Mutating a nanobody against a Suppressor of fused domain protein

Our target is the Suppressor of fused domain protein from Loktanella sp. IMCC34160: MLPVIRQEGTEFMDLAAIRKIREKDVYPELFGEANRPPFKLQQEVFGAFGDVEVDAHWLEFQICEFKPTAERASWLYVTSGYSDPQGVDPADYNPNGESGVGVEFFLETEEKADWAIMRLQSLLAYDLLLADGQVDGEPLAFHDVIPLNHPVDGNDRCQIMNMVMIPPERPPEAFSLPSGNVMLAGFVGITNAERDFAAQFGMEHLTDKLRAAEACPVTLPKRESVV

Here is the starting nanobody, numbered sequentially along its chain: QVQLQESGGGLVQAGGSLRVSCAASGRTFTLAAIAWFRQAPGKEREFLAAMRLVRGPKYGDSVRGRFTISRDYAKNSVDLQLDGLRPEDTAVYYCAAILSGRGLTDPEKYNYWGQGTQVTVSS

The predicted pose of the binder on its target:
Amino acid sequence: MLPVIRQEGTEFMDLAAIRKIREKDVYPELFGEANRPPFKLQQEVFGAFGDVEVDAHWLEFQICEFKPTAERASWLYVTSGYSDPQGVDPADYNPNGESGVGVEFFLETEEKADWAIMRLQSLLAYDLLLADGQVDGEPLAFHDVIPLNHPVDGNDRCQIMNMVMIPPERPPEAFSLPSGNVMLAGFVGITNAERDFAAQFGMEHLTDKLRAAEACPVTLPKRESVV
Amino acid sequence: QVQLQESGGGLVQAGGSLRVSCAASGRTFTLAAIAWFRQAPGKEREFLAAMRLVRGPKYGDSVRGRFTISRDYAKNSVDLQLDGLRPEDTAVYYCAAILSGRGLTDPEKYNYWGQGTQVTVSS
Repeated sequence: MLPVIRQEGTEFMDLAAIRKIREKDVYPELFGEANRPPFKLQQEVFGAFGDVEVDAHWLEFQICEFKPTAERASWLYVTSGYSDPQGVDPADYNPNGESGVGVEFFLETEEKADWAIMRLQSLLAYDLLLADGQVDGEPLAFHDVIPLNHPVDGNDRCQIMNMVMIPPERPPEAFSLPSGNVMLAGFVGITNAERDFAAQFGMEHLTDKLRAAEACPVTLPKRESVV
Repeated sequence: QVQLQESGGGLVQAGGSLRVSCAASGRTFTLAAIAWFRQAPGKEREFLAAMRLVRGPKYGDSVRGRFTISRDYAKNSVDLQLDGLRPEDTAVYYCAAILSGRGLTDPEKYNYWGQGTQVTVSS
């Protein structure tokens, strides 16, 4: 009797293979045509947080840029790295569980936007430092407001001074990798007045107003406050 | 609409294991954090674990290492594996959903609750 070799593709599903599947198969299927090559998380981004230690594997995280599609009129920027099954033997993958941290961040814009790449890089760096314990606080959760302390796009007239982590407004809310499932976490820009409104009246009331004004999930640097 | 249904409770001997499951309907599975609580007779509801939408599991102090929470995307469920059960673990086990990402250990913050499933651990 010959021994049974249980190689249902797991030996070919190392970290590099997972990254390739996510970036070359899954992301294009979900988000459409990529525009520019992915942008790596840069060590310089961490400088904004003071004297911190940067783990080398964080610098392998990427921001992927996707063009509008027939179904999505916006540009989409999505992270690639949080869902890496870092340090997990492929034989131990659980397809019904989470891959890596189990999340990737995204942000939508009306037009191609270098600032969106910079904002996602900053949000990744901040969240990584929170999770590593180098910055006080807990890792980001839905409905958290992150003050930027500057206009989102660098324009002095822009009133968008904060980012909010929100659940996706429309599918896909999640996707699958051979290593497990991944939730998508969106970010939308809001004004200081909107931040204050949400603190007083609740984030669900703010997001209702933003949806009514078509100011969510796409970040609109030129818009006025809805409150 | 949020609907939660627990299953998997029952009678088990001390040292044994059970798996309780919380099936979520609609968009609850992707829009809410889902937690497990328990309530023994005459006691307050106790936080056991939550599956956060972002960052995965959060555990209560009393069950760390014995209970494991997981999300099953195939069944749209959040499951709690109960290992090393003791008679003092006897309680009604409830799943609950909260739309906020904060306040996960406070039962008063949860807007949606299942009917509960009885877990009984004999000595």

Every structure and outcome here is a computational prediction, untested by experiment.

We begin with R55P, in the binder's CDR2, which is predicted to impair binding. Arg55 forms a salt bridge with the target's Asp127 and rests against its Pro139. Proline removes the charge and constrains the backbone, and this variant cannot be placed reliably.

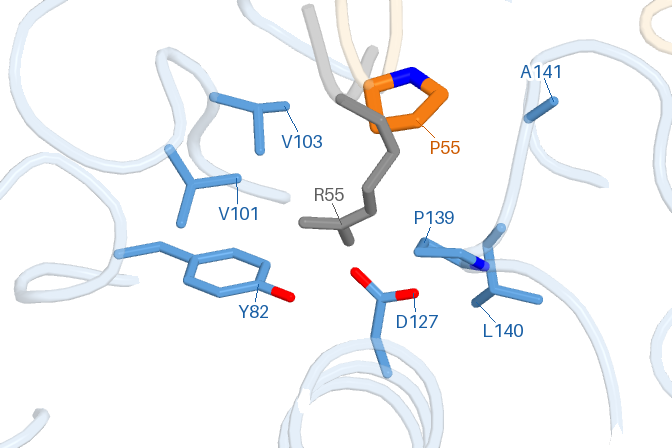
R55P near Asp127 and Pro139, with the old side chain gray, the new one orange and target residues blue. In every panel, a dashed line is a polar contact in that particular model; the text goes by what most predictions agree on, which may be fewer bonds.

R55L is also a poorer predicted binder than the start. Leucine leaves the backbone freer, but cannot pair with the target's Asp127. The pose is again uncertain, so that explanation is tentative.

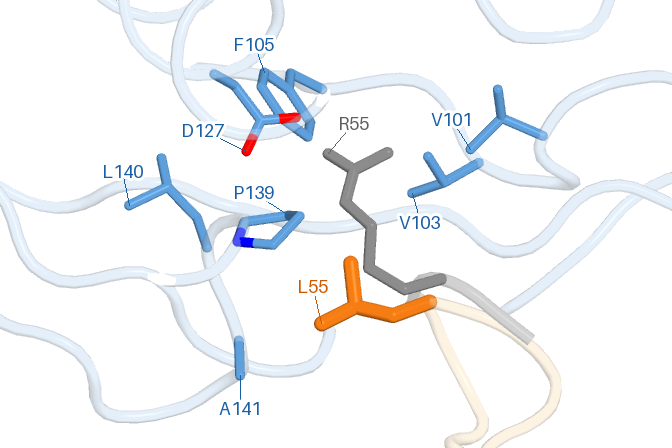
R55L, laid onto the earlier pose, near target Asp127 and Pro139.

In CDR1, R27K scores level with the start, which we keep. Arg27 pairs with the target's Glu173 and hydrogen bonds to its Pro168 backbone. Lysine holds no lasting contact, suggesting that those interactions contribute little.

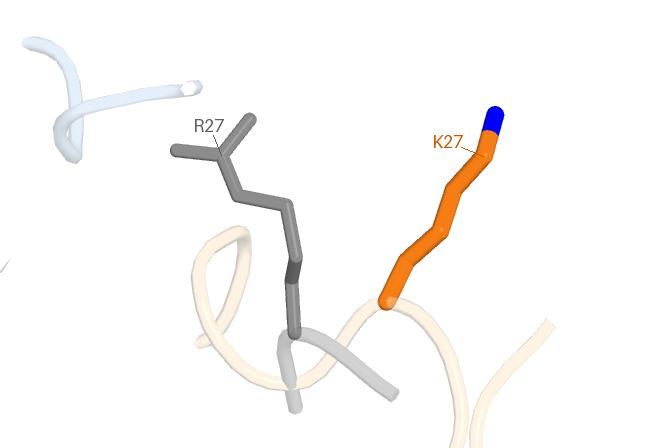
R27K, with the old binder laid onto the new pose.

L31V, also in CDR1, is computed to be favorable and becomes the running best. Leucine lies against the target's Pro167, whereas valine just grazes its Phe142, against which the binder's Ala32 now packs. Perhaps the shorter side chain lets the loop settle toward that ring.

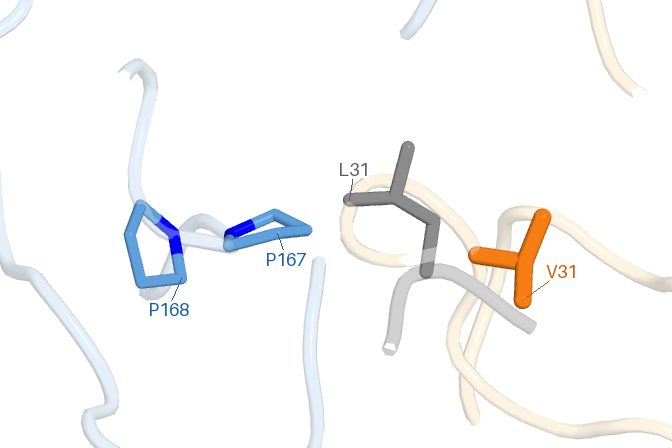
L31V beside target Pro167 and Pro168.

Back in CDR2, R55Y scores far below the running best. Arg55 here adds a hydrogen bond to the target's Leu140 backbone to its earlier contacts. Tyrosine yields no trustworthy pose, possibly because its rigid ring fits poorly where flexible arginine lies.

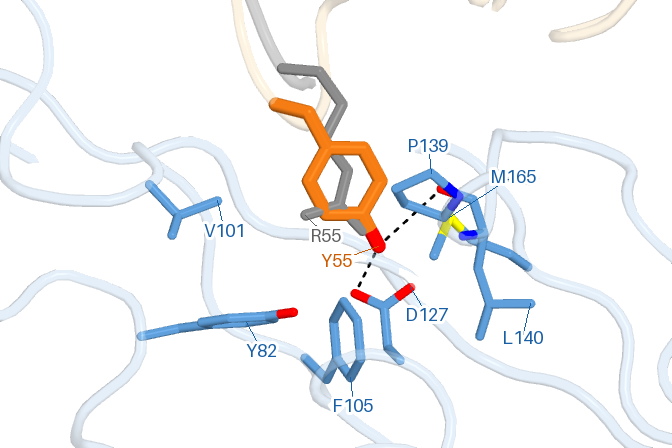
R55Y among target Asp127, Pro139 and Leu140.

The CDR1 mutation F29I is predicted to impair binding. Isoleucine keeps phenylalanine's contact with the target's Glu173 and adds Pro167, but the binder's Leu53 loses target Met183. The gain in one loop may come at another's expense.

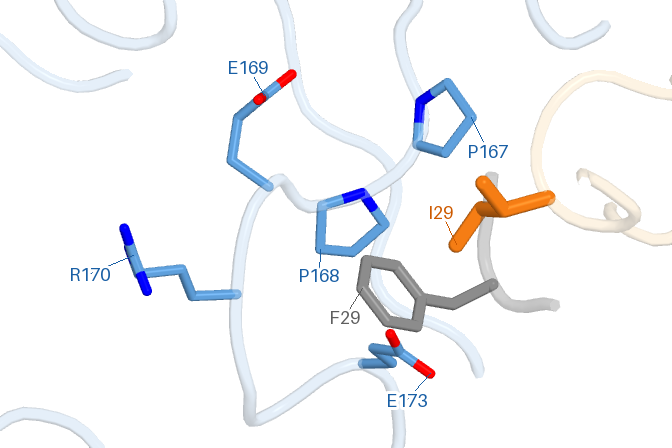
F29I near target Pro167 and Glu173.

With R55F, the nanobody is predicted to bind far worse. Phenylalanine's ring can replace neither of arginine's polar links, to target Asp127 and Leu140, and no dependable pose emerges.

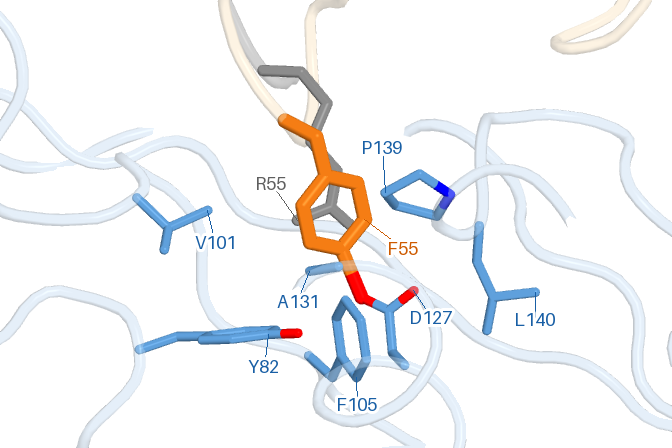
R55F with target Asp127, Pro139 and Leu140.

F29S is computed to be unfavorable. Small, polar serine gives up the packing against target Glu173 and only brushes Pro167 and Arg211. Contacts shift elsewhere: the binder's Arg27 gains a salt bridge to target Asp208, for instance, while its Tyr73 and Gly101 lose hydrogen bonds. Binder Leu53 again leaves target Met183, so the Phe29 ring may help position neighboring loops.

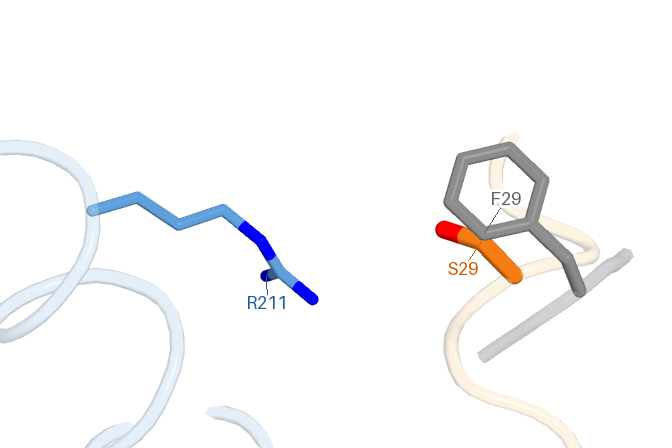
F29S near target Arg211, with the old binder laid onto the new pose.

R55S is predicted to improve binding, and joins Val31 in the running best. Serine gives up the salt bridge to target Asp127 but keeps the Pro139 packing and the Leu140 hydrogen bond. The binder's Arg52 and Lys58 now pair with target Glu138, and its Val54 reaches target Met165, although its Ala32, Tyr73 and Gly101 lose contacts. The charge at 55 thus appears dispensable. What serine shares with arginine is the hydrogen bond, and its small size may let CDR2 fit more closely.

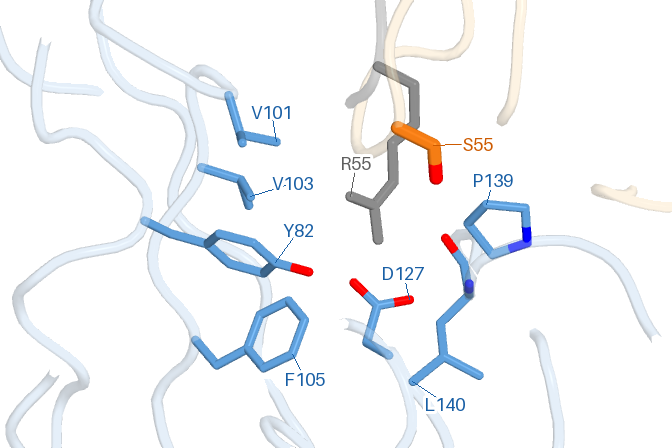
R55S beside target Asp127, Pro139 and Leu140.

In CDR1, T30R scores below this new running best. Threonine only skims the target's His143 and Pro167. Arginine engages target Asp127, Pro139 and Leu140, the former partners of Arg55, and the nanobody sits differently. Those attractive contacts probably cost it a better overall arrangement.

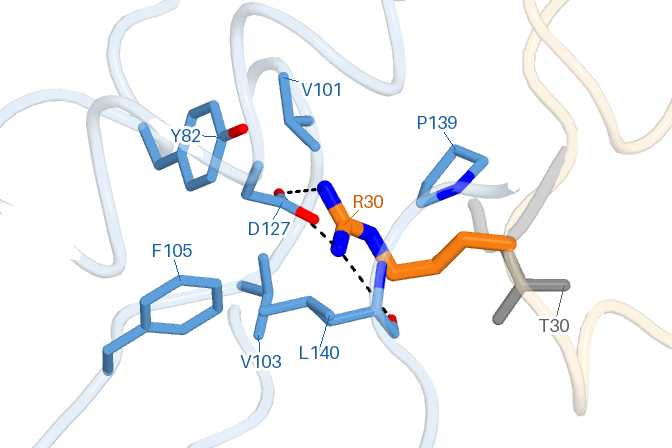
T30R near target Asp127, Pro139 and Leu140, with the old binder laid onto the new pose.

S55P is a far poorer predicted binder. Proline cannot donate serine's hydrogen bond to the target's Leu140 backbone and may distort the loop. As before, it leaves the pose unresolved.

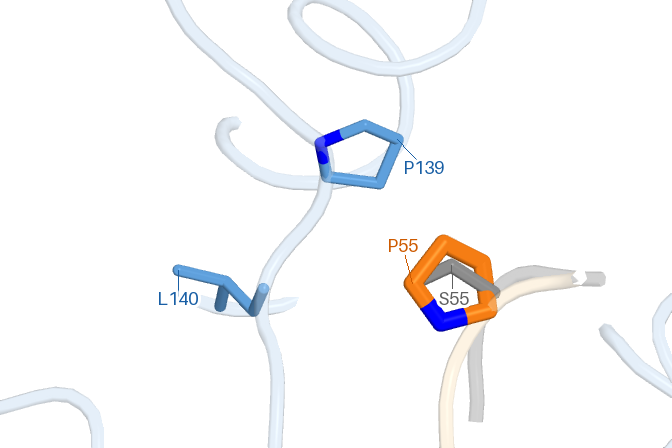
S55P beside target Pro139 and Leu140.

Turning to CDR3, R102N is computed to be unfavorable. Arginine forms a salt bridge with the target's Asp144, while the shorter, neutral asparagine finds no stable partner. Binder Tyr73 also slips off target Met183. Both charge and reach plausibly matter here.

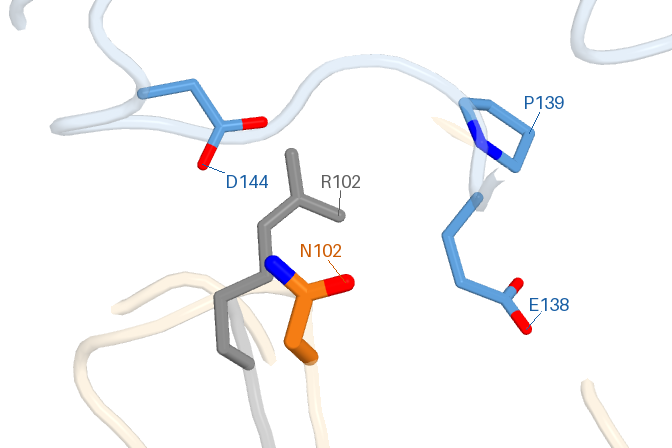
R102N near target Glu138, Pro139 and Asp144.

R52Q, in CDR2, is predicted to impair binding severely. Neutral glutamine loses the salt bridge to target Glu138 and makes no consistent contact in its place. Tyr73, in the binder's framework, also loses its backbone hydrogen bond to target Asn96, suggesting that the charge pair steadies the wider interface.

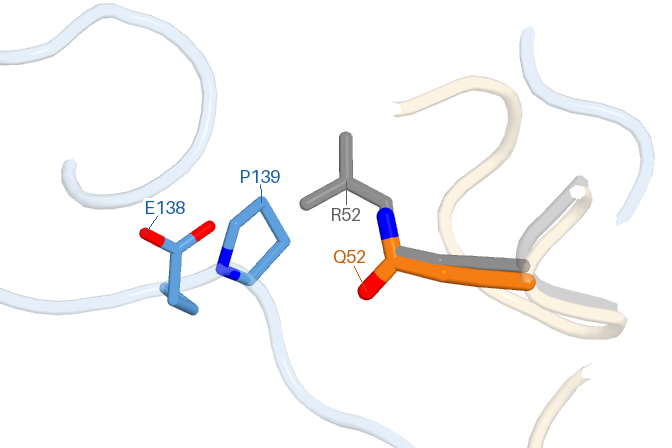
R52Q beside target Glu138 and Pro139.

The CDR3 variant L99F is a better predicted binder, and we carry it forward. Leu99 meets the target's His143 through a hydrogen bond from its own backbone. Phenylalanine instead packs against His143 and Glu204, while the backbone of binder Thr30 gains a bond to that histidine. The broad ring seems to cover this surface better.

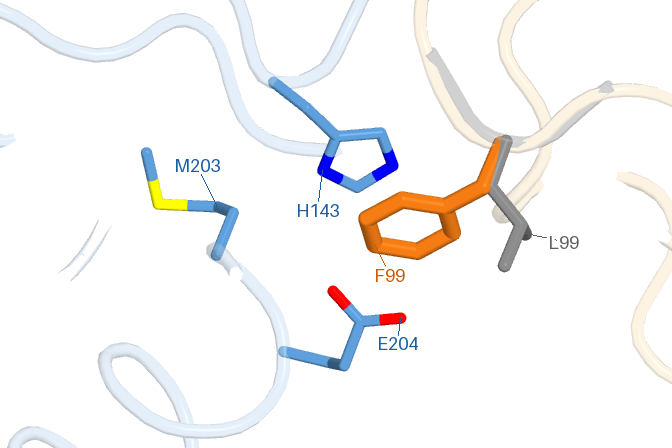
L99F with target His143, Met203 and Glu204.

V31T, in CDR1, scores far below the running best. Threonine is similar to valine in shape but polar, and it contacts target Pro167 rather than Phe142. The binder's Arg27 and Thr30 gain polar links to target Glu173, and its Arg71 to target Glu98. However, binder Phe29 leaves Glu173, and Thr30 and Phe99 both lose target His143. Valine may matter mainly for how it seats the loop.

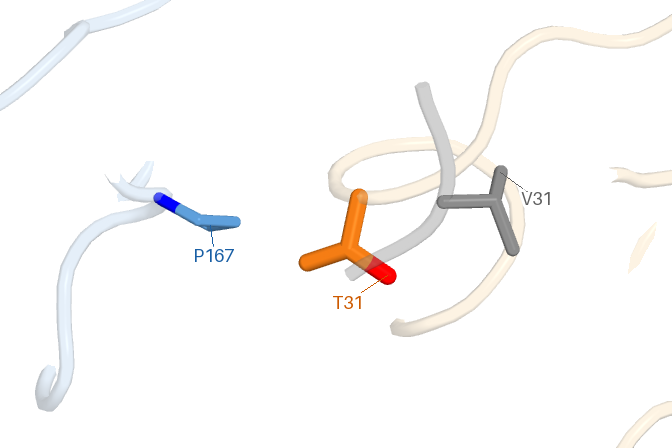
V31T near target Pro167, with the old binder laid onto the new pose.

The best design overall combines L31V, R55S and L99F. It has a confidently modelled interface and is predicted to bind far better than the start: QVQLQESGGGLVQAGGSLRVSCAASGRTFTVAAIAWFRQAPGKEREFLAAMRLVSGPKYGDSVRGRFTISRDYAKNSVDLQLDGLRPEDTAVYYCAAIFSGRGLTDPEKYNYWGQGTQVTVSS

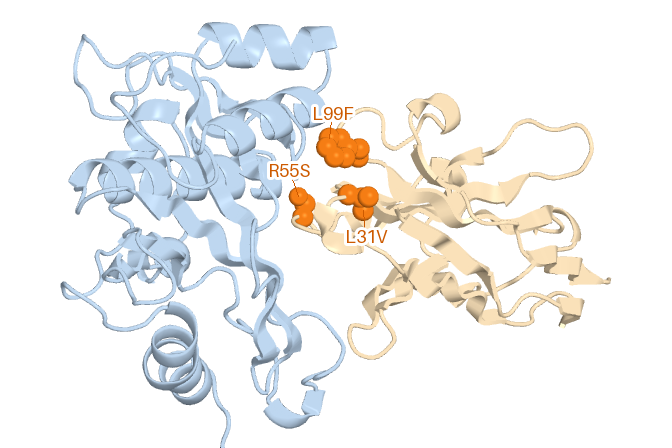
The whole final complex, with the target pale blue, the binder pale orange and the mutated side chains as orange spheres.

So what does this target want? In CDR2, the predictions favor positive Arg52 and Lys58 facing the target's Glu138, hydrophobic Leu53 and Val54 around its Phe142, and a small hydrogen bond donor, Ser55, at its Leu140 backbone. They favor aromatic rings at binder positions 29 and 99, against target Glu173 and His143 respectively, and small, nonpolar valine at 31. Framework Arg71 and Tyr73 add packing against target Glu98 and Met183, though they, like positions 53, 54 and 58, are untested by mutation. Arginine is preferred to asparagine at binder position 102, even though its salt bridge is not among the final contacts.

On the binder, the predictions argue against proline or bulky hydrophobic and aromatic residues at 55, against removing the charge at 52 or the ring at 29, and against arginine at 30 or threonine at 31, where new contacts come with a rearranged interface.